Design review of a minibinder against an E. coli GTP cyclohydrolase 1 type 2 homolog

The target was the GTP cyclohydrolase 1 type 2 homolog from Escherichia coli O157:H7, with this sequence: MKNTELEQLINEKLNSAAISDYAPNGLQVEGKETVQKIVTGVTASQALLDEAVRLGADAVIVHHGYFWKGESPVIRGMKRNRLKTLLANDINLYGWHLPLDAHPELGNNAQLAALLGITVMGEIEPLVPWGELTMPVPGLELASWIEARLGRKPLWCGDTGPEVVQRVAWCTGGGQSFIDSAARFGVDAFITGEVSEQTIHSAREQGLHFYAAGHHATERGGIRALSEWLNENTDLDVTFIDIPNPA

The site spanned two regions of the target. One ran from A114 through G117 to the strand bearing T119, V120 and M121, and took in T134, M135, W145 and R149. The other centred on an acidic helix carrying E228 and E232.

The starting binder was a minibinder of 67 residues, with an N-terminal loop and two helices: VRHGRYTPEEKAIRRAIRELRREVPEIMQEIAEMRRNPENYSEEEIEALYAEARFLQALVFALEDML

Predicted structure:
Amino acid sequence: MKNTELEQLINEKLNSAAISDYAPNGLQVEGKETVQKIVTGVTASQALLDEAVRLGADAVIVHHGYFWKGESPVIRGMKRNRLKTLLANDINLYGWHLPLDAHPELGNNAQLAALLGITVMGEIEPLVPWGELTMPVPGLELASWIEARLGRKPLWCGDTGPEVVQRVAWCTGGGQSFIDSAARFGVDAFITGEVSEQTIHSAREQGLHFYAAGHHATERGGIRALSEWLNENTDLDVTFIDIPNPA
Amino acid sequence: VRHGRYTPEEKAIRRAIRELRREVPEIMQEIAEMRRNPENYSEEEIEALYAEARFLQALVFALEDML
Repeated sequence: MKNTELEQLINEKLNSAAISDYAPNGLQVEGKETVQKIVTGVTASQALLDEAVRLGADAVIVHHGYFWKGESPVIRGMKRNRLKTLLANDINLYGWHLPLDAHPELGNNAQLAALLGITVMGEIEPLVPWGELTMPVPGLELASWIEARLGRKPLWCGDTGPEVVQRVAWCTGGGQSFIDSAARFGVDAFITGEVSEQTIHSAREQGLHFYAAGHHATERGGIRALSEWLNENTDLDVTFIDIPNPA
Repeated sequence: VRHGRYTPEEKAIRRAIRELRREVPEIMQEIAEMRRNPENYSEEEIEALYAEARFLQALVFALEDML
């Protein structure tokens, strides 16, 4: 498959053109024209790129790429080393950010719901779905379930939460700022990846459970689902690599 | 770390998971509709649908564990 054809295929699948973003979605760093071997991961870190080189990848596809709004355009240090690895090995780098959060089947939010057994009932606001568990569970049991399914113990604030959780809102990654919207909507729990100091006070004062389940852990689902979709719908050889990240 | 293509058995399990994942939301949406019209449905009828959704969800998780 041509590198531009792969870009078009994924852009069409994710409806990328309909979504404004904070980084370029699609082919960010051009490499060789013909792509067959693909490595995927959450973030285009040096560790992921080194693994892609070891595996003889023609392309790397990530959720977190490069060239973010407000980022210095100067190529030094860490960015230089990453770009040198791609260019010296003729490897294409692709990134899909918000399209891979929002997609109703492949997206990070949809995949977290599927992983935890939450039925999506709607959106509180863009990128913040809400839904229901198939039965009410204590907040501690939900924390244990999140740990079991994500392979990472969440930070859990349940001090003032309801006795059981059935209605849940979530946003993968760094969505802790949406906790007030979730509280106003009236869910039993809010699940995201990260936490800020003020997030705990918001949870306690507004009477809901809060879970910080990991930015990395909550954003593996989208890129993994895209990898599976490519393996099932193309002749490409796509391998997901999990580079550990405790955040 | 995940490598390589899926076996025929893995493909069949993945197809089953996808089908079940479509069914659970349909049941939960049906429950939501019934709750908007509570005079037309008994709590027993609603609880029976919850039990079906829980069973199918547990089956999805069991199939995922086989991968």

Its first helix lay across the target strand and directed arginines at the acidic helix, while its second helix reached target T134, W145 and R149. All structures and binding outcomes described here came from computation, and none was measured. Each variant was built on and compared with the best design up to that point, called the template.

The first variant was R21->I/M28->L/Q57->W/V60->I. Binder R21 had rested on target A114, M28 on target T119, M121 and T134, and Q57 on target G117, while V60 had no consistent partner. Computed binding went down sharply. I21 only grazed A114, L28 kept the methionine's partners and added target E132, and I60 stayed out of contact. W57 spread over target A114, G117 and I118 and hydrogen-bonded to T119. These added contacts did not explain the loss, and no single substitution could be blamed.

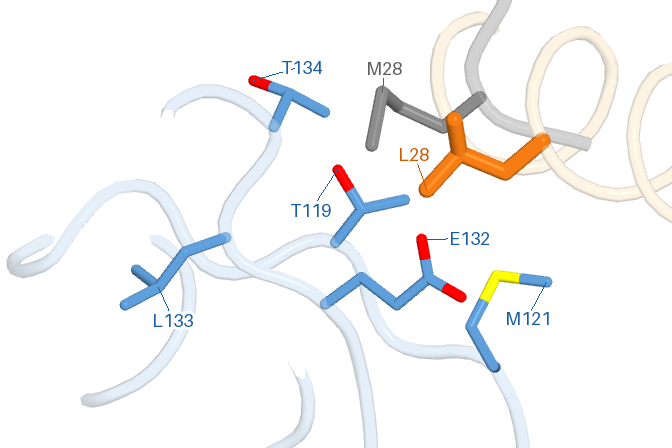
Binder M28->L near target T119, M121, E132 and T134, with the old side chain gray, the new one orange and target residues blue. The close-ups each come from a single predicted structure, whose polar contacts are dashed; the text counts only contacts that most of the models share.

V24->H changed a first-helix valine that lightly touched target T119 and T134. The variant came out far behind in the prediction, and the binder could not be placed reliably on the target. One possible reason was that the larger, more polar ring did not fit where the helix approached the target.

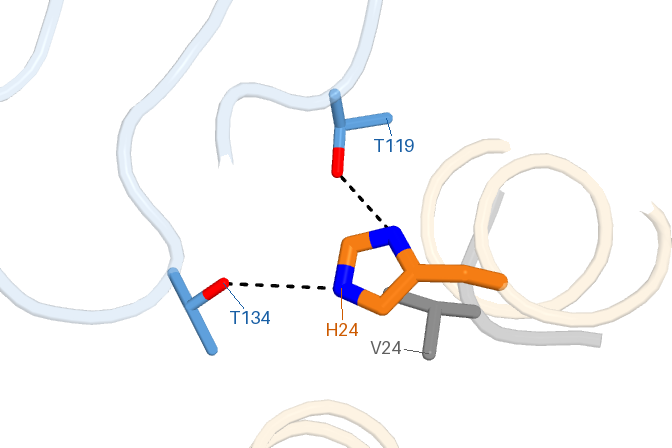
Binder V24->H beside target T119 and T134.

Further along that helix, Q29->H replaced a glutamine that hydrogen-bonded to the backbone of target V120. Predicted affinity was higher, and this variant became the template. H29 preserved the bond and also lay against target T119 and M121. The imidazole probably suited this strand because it offered a polar nitrogen to the backbone and a flat surface to the flanking side chains.

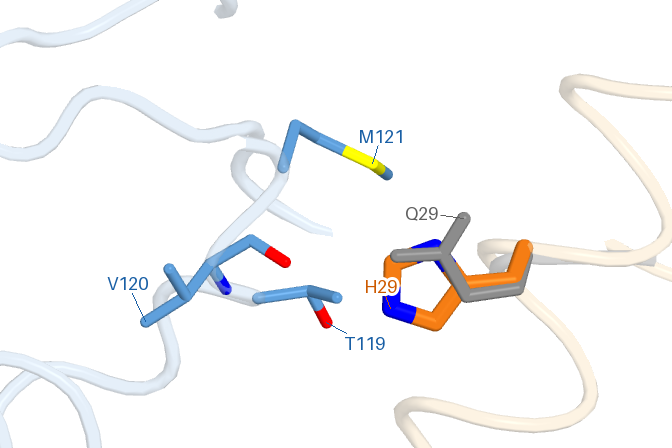
Binder Q29->H at target T119, V120 and M121.

R5->S/Q57->T/E64->Y/D65->Y altered the N-terminal loop and the second helix. Binder R5 had brushed target N231, and Q57 had lain on target G117. Binder E64 had formed a salt bridge with target R149, which D65 touched only lightly. Computed binding fell a long way, and no dependable pose emerged. Removing both carboxylates near R149 was a plausible cause, although the four substitutions were not separated.

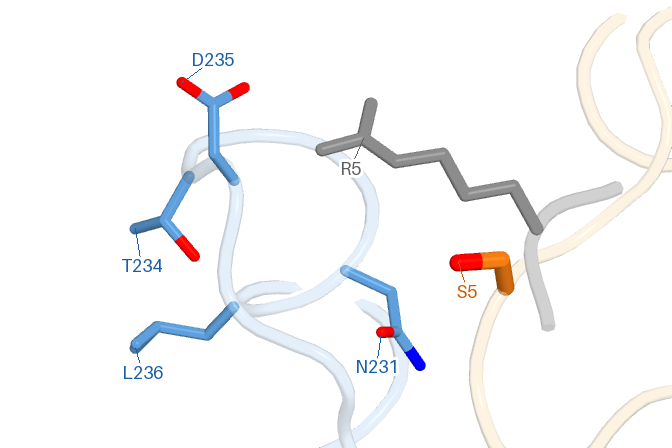
Binder R5->S near target N231, T234, D235 and L236.

In the N-terminal loop, R2->Y replaced an arginine with no consistent target contact. Predicted affinity was about the same, and the template was kept. Y2 lay against target E51, R54 and I241, hydrogen-bonding to the first two, while binder V1 and H3 paired with the backbone of target D242 and F240. That these new contacts brought no gain suggested a flexible loop with several similarly favorable positions.

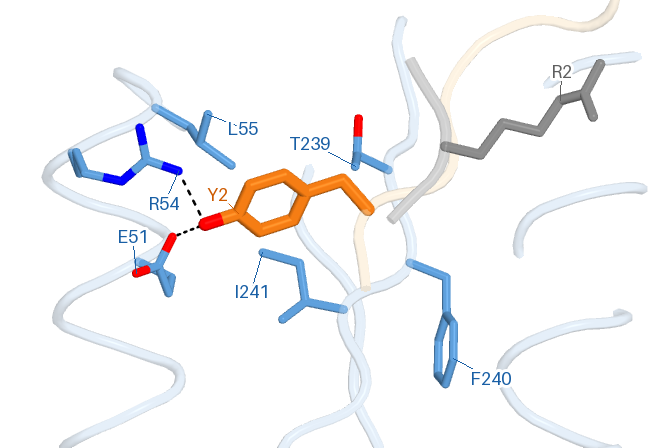
Binder R2->Y with target E51, R54, F240 and I241.

R54->Q changed the binder's own R54, which sat in the second helix against target T134 and M135. This variant finished level in the prediction and was not carried forward. Q54 retained both partners and hydrogen-bonded to the T134 backbone, while binder R35 lost its salt bridge with target E132. A positive charge therefore seemed unnecessary at position 54.

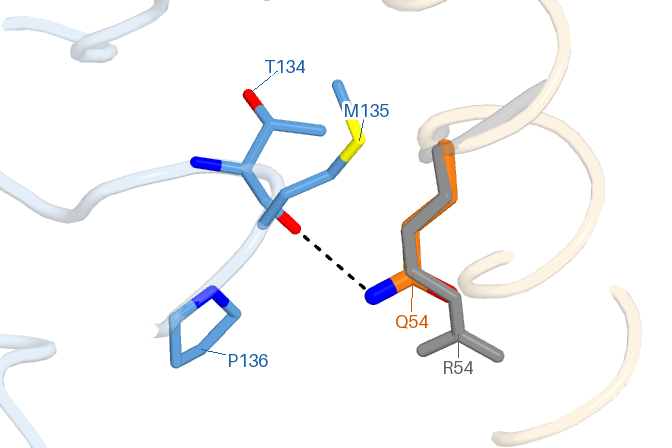
Binder R54->Q beside target T134, M135 and P136.

Y6->F removed the hydroxyl from a loop tyrosine that had no stable contact in this template. Computed binding was essentially unchanged, so the tyrosine stayed. F6 settled against target E228 and E232, presumably on the nonpolar parts of their side chains, and the salt bridge between binder R35 and target E132 was again absent. Gains and losses may have cancelled.

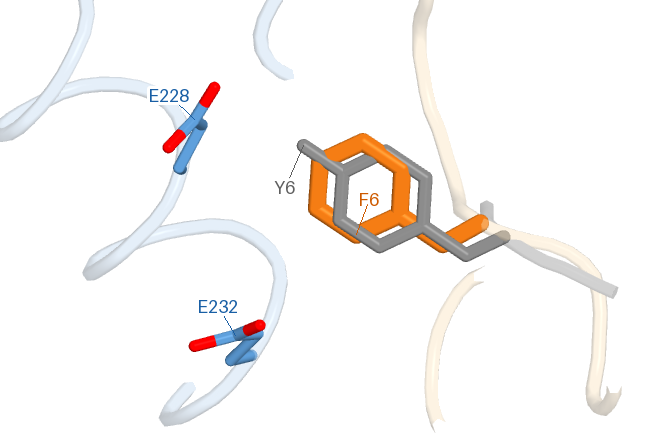
Binder Y6->F next to target E228 and E232.

F61->M replaced a second-helix ring that rested on target G117, W145 and R149. Predicted affinity was much lower. M61 reached only W145, and binder H29 lost its hydrogen bond to target V120. A broad, rigid ring could apparently cover the glycine, tryptophan and arginine together, which a narrow, flexible methionine could not do despite also being hydrophobic.

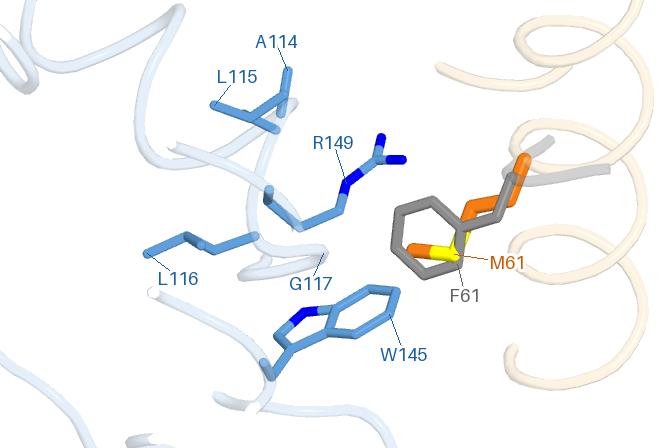
Binder F61->M among target L116, G117, W145 and R149.

R21->M changed a first-helix arginine that, in this template, only skimmed target A114. The prediction hardly moved, and the substitution was left out. M21 made fuller contact with A114, and binder R2 found target E228, but the salt bridge from binder R35 to target E132 disappeared. The small alanine probably offered too little surface to reward a more hydrophobic partner.

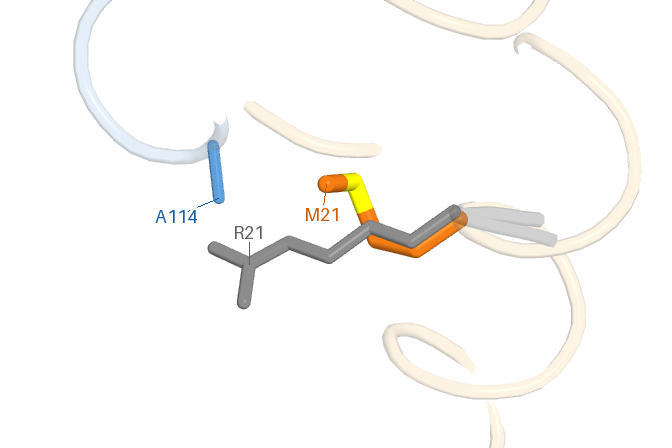
Binder R21->M beside target A114.

Back in the loop, R5->L replaced the arginine that brushed target N231. The variant came out ahead in the prediction and became the template, now carrying L5 and H29. L5 nestled against target N231 and E232. Binder V1 paired with the backbone of target T234, and binder Y6 hydrogen-bonded to E232, which lost its salt bridge with binder R18. The benefit may have come from the whole loop settling along the acidic helix as much as from the leucine itself.

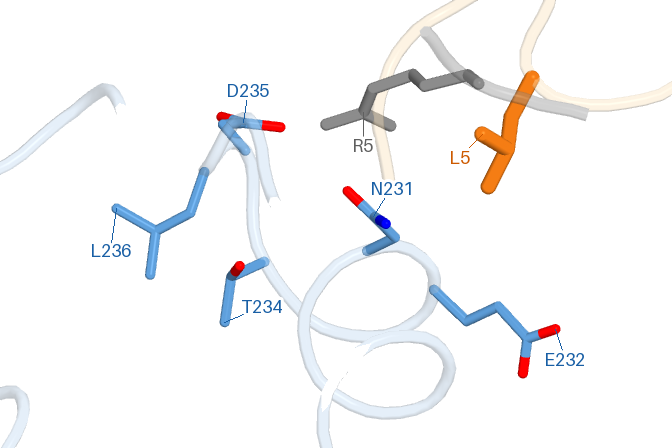
Binder R5->L near target N231, E232, T234 and D235.

A53->Y replaced a second-helix alanine in light contact with target T134. Computed binding dropped steeply. The binder adopted a different pose, in which Y53 had no consistent partner. Most likely the original arrangement had room for a methyl group here but not for a phenol ring.

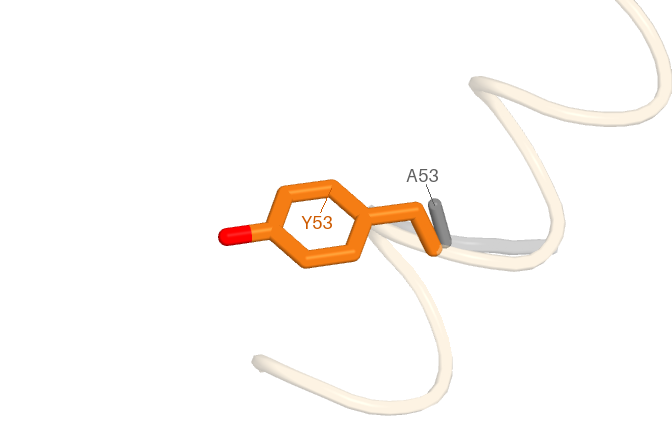
Binder A53->Y, with the old binder laid onto the new pose and no target residue near enough to draw.

H29->W changed the histidine that lay on target T119 and M121 and bonded to the V120 backbone. Predicted affinity was slightly lower. W29 reproduced all of those interactions, while elsewhere binder Y50 lost a hydrogen bond to target E132 and binder R54 left target M135. The strand seemed to accept either ring, though the larger one may have nudged the second helix away from its partners.

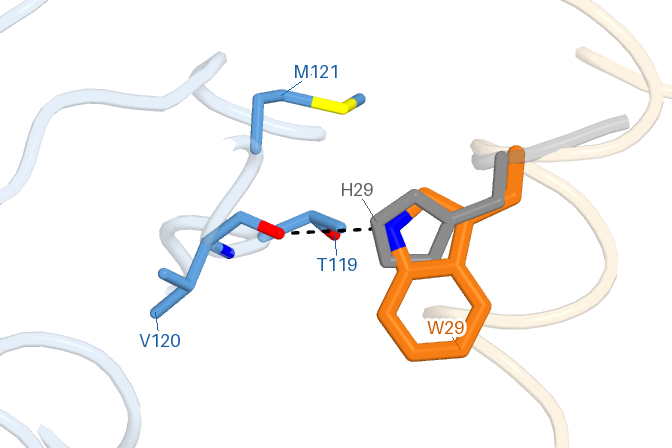
Binder H29->W at target T119, V120 and M121.

R2->W revisited a position whose surroundings had changed. In this template, binder R2 hydrogen-bonded to target N231 and the L236 backbone, lay against D235 and formed a salt bridge with D237. The variant fell behind in the prediction. W2 touched only target E232, and binder V1 and L5 lost their contacts with that residue. The indole apparently could not replace the arginine's charge and multiple hydrogen-bond donors.

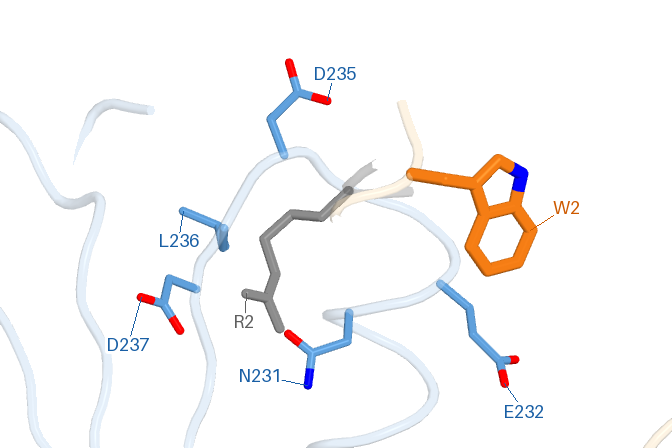
Binder R2->W near target N231, E232, D235 and D237.

M28->K replaced the first-helix methionine lying across target T119, M121 and T134. Computed binding went down by a large margin, and the model gave no trustworthy placement of the binder. Lysine resembles methionine in length, so the likelier problem was the cost of burying a charge against this largely uncharged patch.

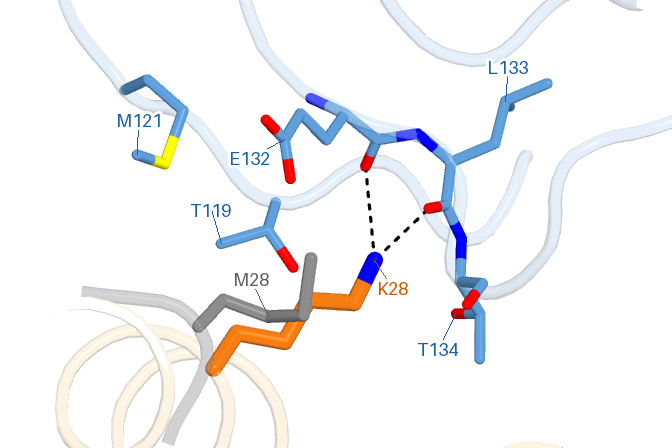
Binder M28->K among target T119, M121, E132 and T134.

R2->L exchanged the loop arginine that engaged target N231, D235, L236 and D237 for an aliphatic residue. Predicted affinity was lower. L2 found no lasting contact, binder V1 lost its backbone bond to target T234, and binder L5 left target N231. Binder R14 and R18 gained salt bridges to the acidic helix, but these seemingly did not make up for the loosened loop.

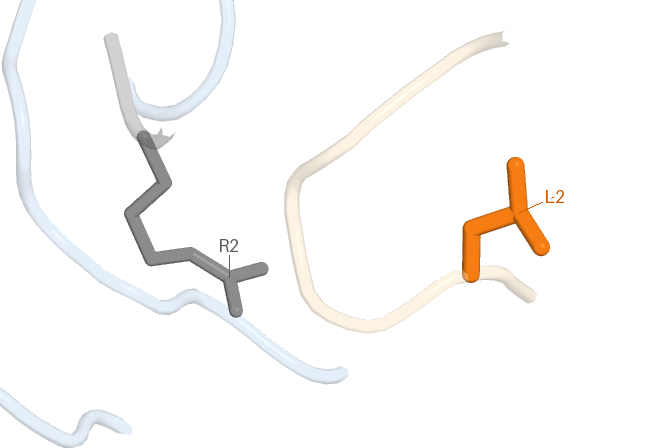
Binder R2->L, with the old binder overlaid on the new pose and no target residue close enough to show.

V1->Q/R2->S/Y6->L/P25->A combined three loop substitutions with one in the first helix. Binder V1 had contacted target E232 and T234, R2 had held its polar network around target D237, Y6 had hydrogen-bonded to E232, and P25 had grazed target T119. Computed binding stayed about level, and the template was retained. Q1 and S2 made only glancing contacts around target F240, L6 rested on E232, and A25 still grazed T119. Binder L5 lost its contacts, while binder G4 bonded to target N231 and binder R14 paired with target E228. R2 was thus dispensable in this combination, perhaps because the rearranged loop compensated.

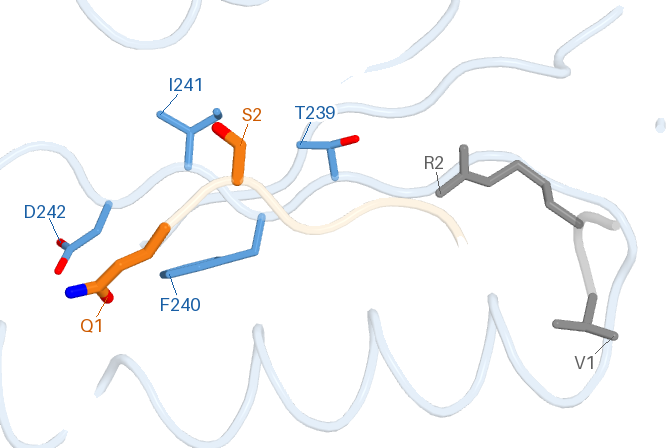
Binder R2->S and V1->Q near target T239, F240, I241 and D242, with the old binder laid onto the new pose.

L5->K replaced the leucine resting on target N231 and E232. This variant came out behind in the prediction. K5 had no steady partner, binder V1 and R2 lost contacts with target T234 and D237 respectively, and binder H3 moved against target V238 and T239. A positive charge alone was apparently not enough to hold this position against the acidic surface.

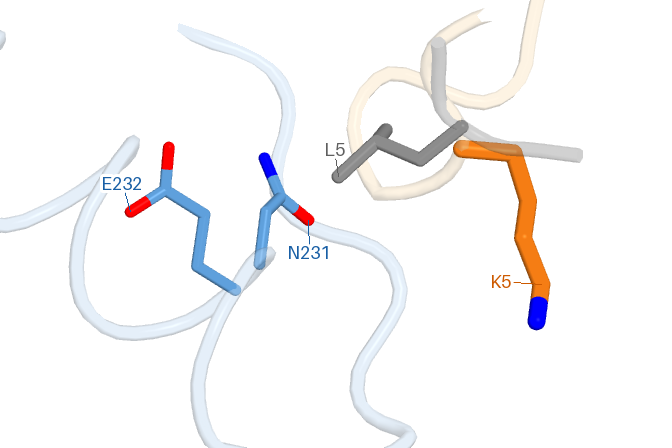
Binder L5->K beside target N231 and E232.

L5->R/Y6->F/P25->A/N40->K included a return to the original residue at position 5. Binder L5 had lain on target N231 and E232, Y6 had bonded to E232, P25 had skimmed target T119, and N40, between the helices, had no regular contact. Computed binding went up, and the variant became the template. R5 formed a salt bridge with target D235 and a hydrogen bond to the T234 backbone. F6 lay on target E228 and E232 and bonded to E232 through its backbone. Binder K11 and R14 gained salt bridges with E232 and E228, while A25 and K40 added no contacts. Arginine had earlier trailed leucine and Y6->F alone had been neutral, so the gain probably depended on the combination, and no one substitution could be credited.

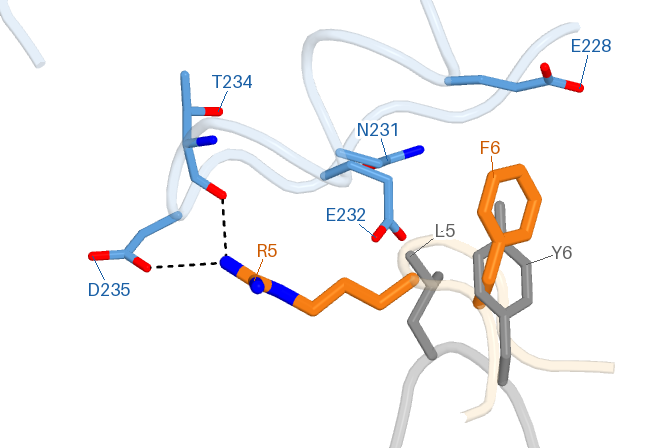
Binder L5->R and Y6->F with target E228, E232, T234 and D235.

H3->R changed a loop histidine in faint contact with target N231, V238 and T239. Predicted affinity was little changed, and the histidine was kept. R3 merely brushed T239, which suggested that this position was too loosely engaged for the added charge to matter.

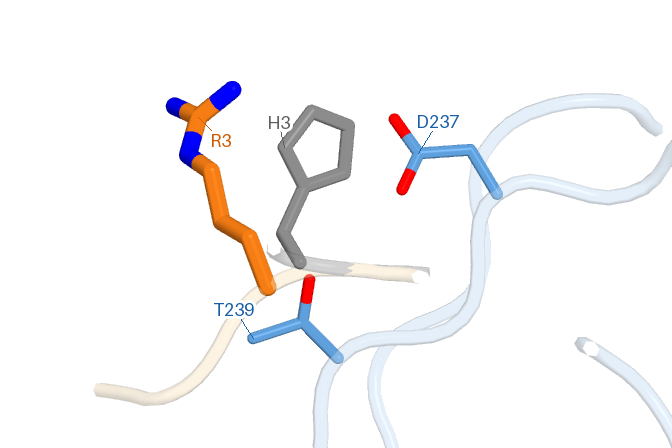
Binder H3->R near target D237 and T239.

The best design overall differed from the start by Y6->F/P25->A/Q29->H/N40->K, with position 5 back at arginine. It came out far ahead of the starting binder in the prediction, and its interface was modelled with confidence. Its sequence was: VRHGRFTPEEKAIRRAIRELRREVAEIMHEIAEMRRNPEKYSEEEIEALYAEARFLQALVFALEDML

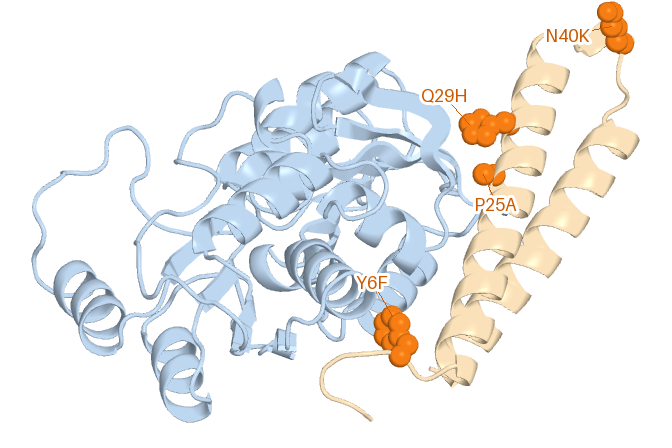
The whole final complex, with the target pale blue, the binder pale orange and the side chains that differ from the start as orange spheres.

Taken together, the predictions favored an interface carried by binder positions 28, 29 and 61. Position 61 did best with an aromatic ring spanning target L116, G117, W145 and R149. Position 28 suited an uncharged methionine against target T119 and T134, with leucine tested only in a combination that lost heavily. Position 29 favored a compact ring able to hydrogen-bond to the target V120 backbone while touching M121, and histidine led both glutamine and, narrowly, tryptophan.

Around that core, the best model paired opposite charges: binder E64 with target R149, and binder R5, K11, R14 and R35 with target D235, E232, E228 and E132 respectively. Binder F6 lay on the acidic helix, and binder Y50 hydrogen-bonded to E132. Positions 3, 21 and 54 tolerated the single substitutions tried. Preferences at positions 2 and 5 depended on the rest of the sequence, and new contacts in that shifting loop often brought no predicted gain. The predictions argued most strongly against bulky rings at binder positions 24 and 53, lysine at 28 and loss of the ring at 61, and less certainly against removing the acidic residues facing target R149.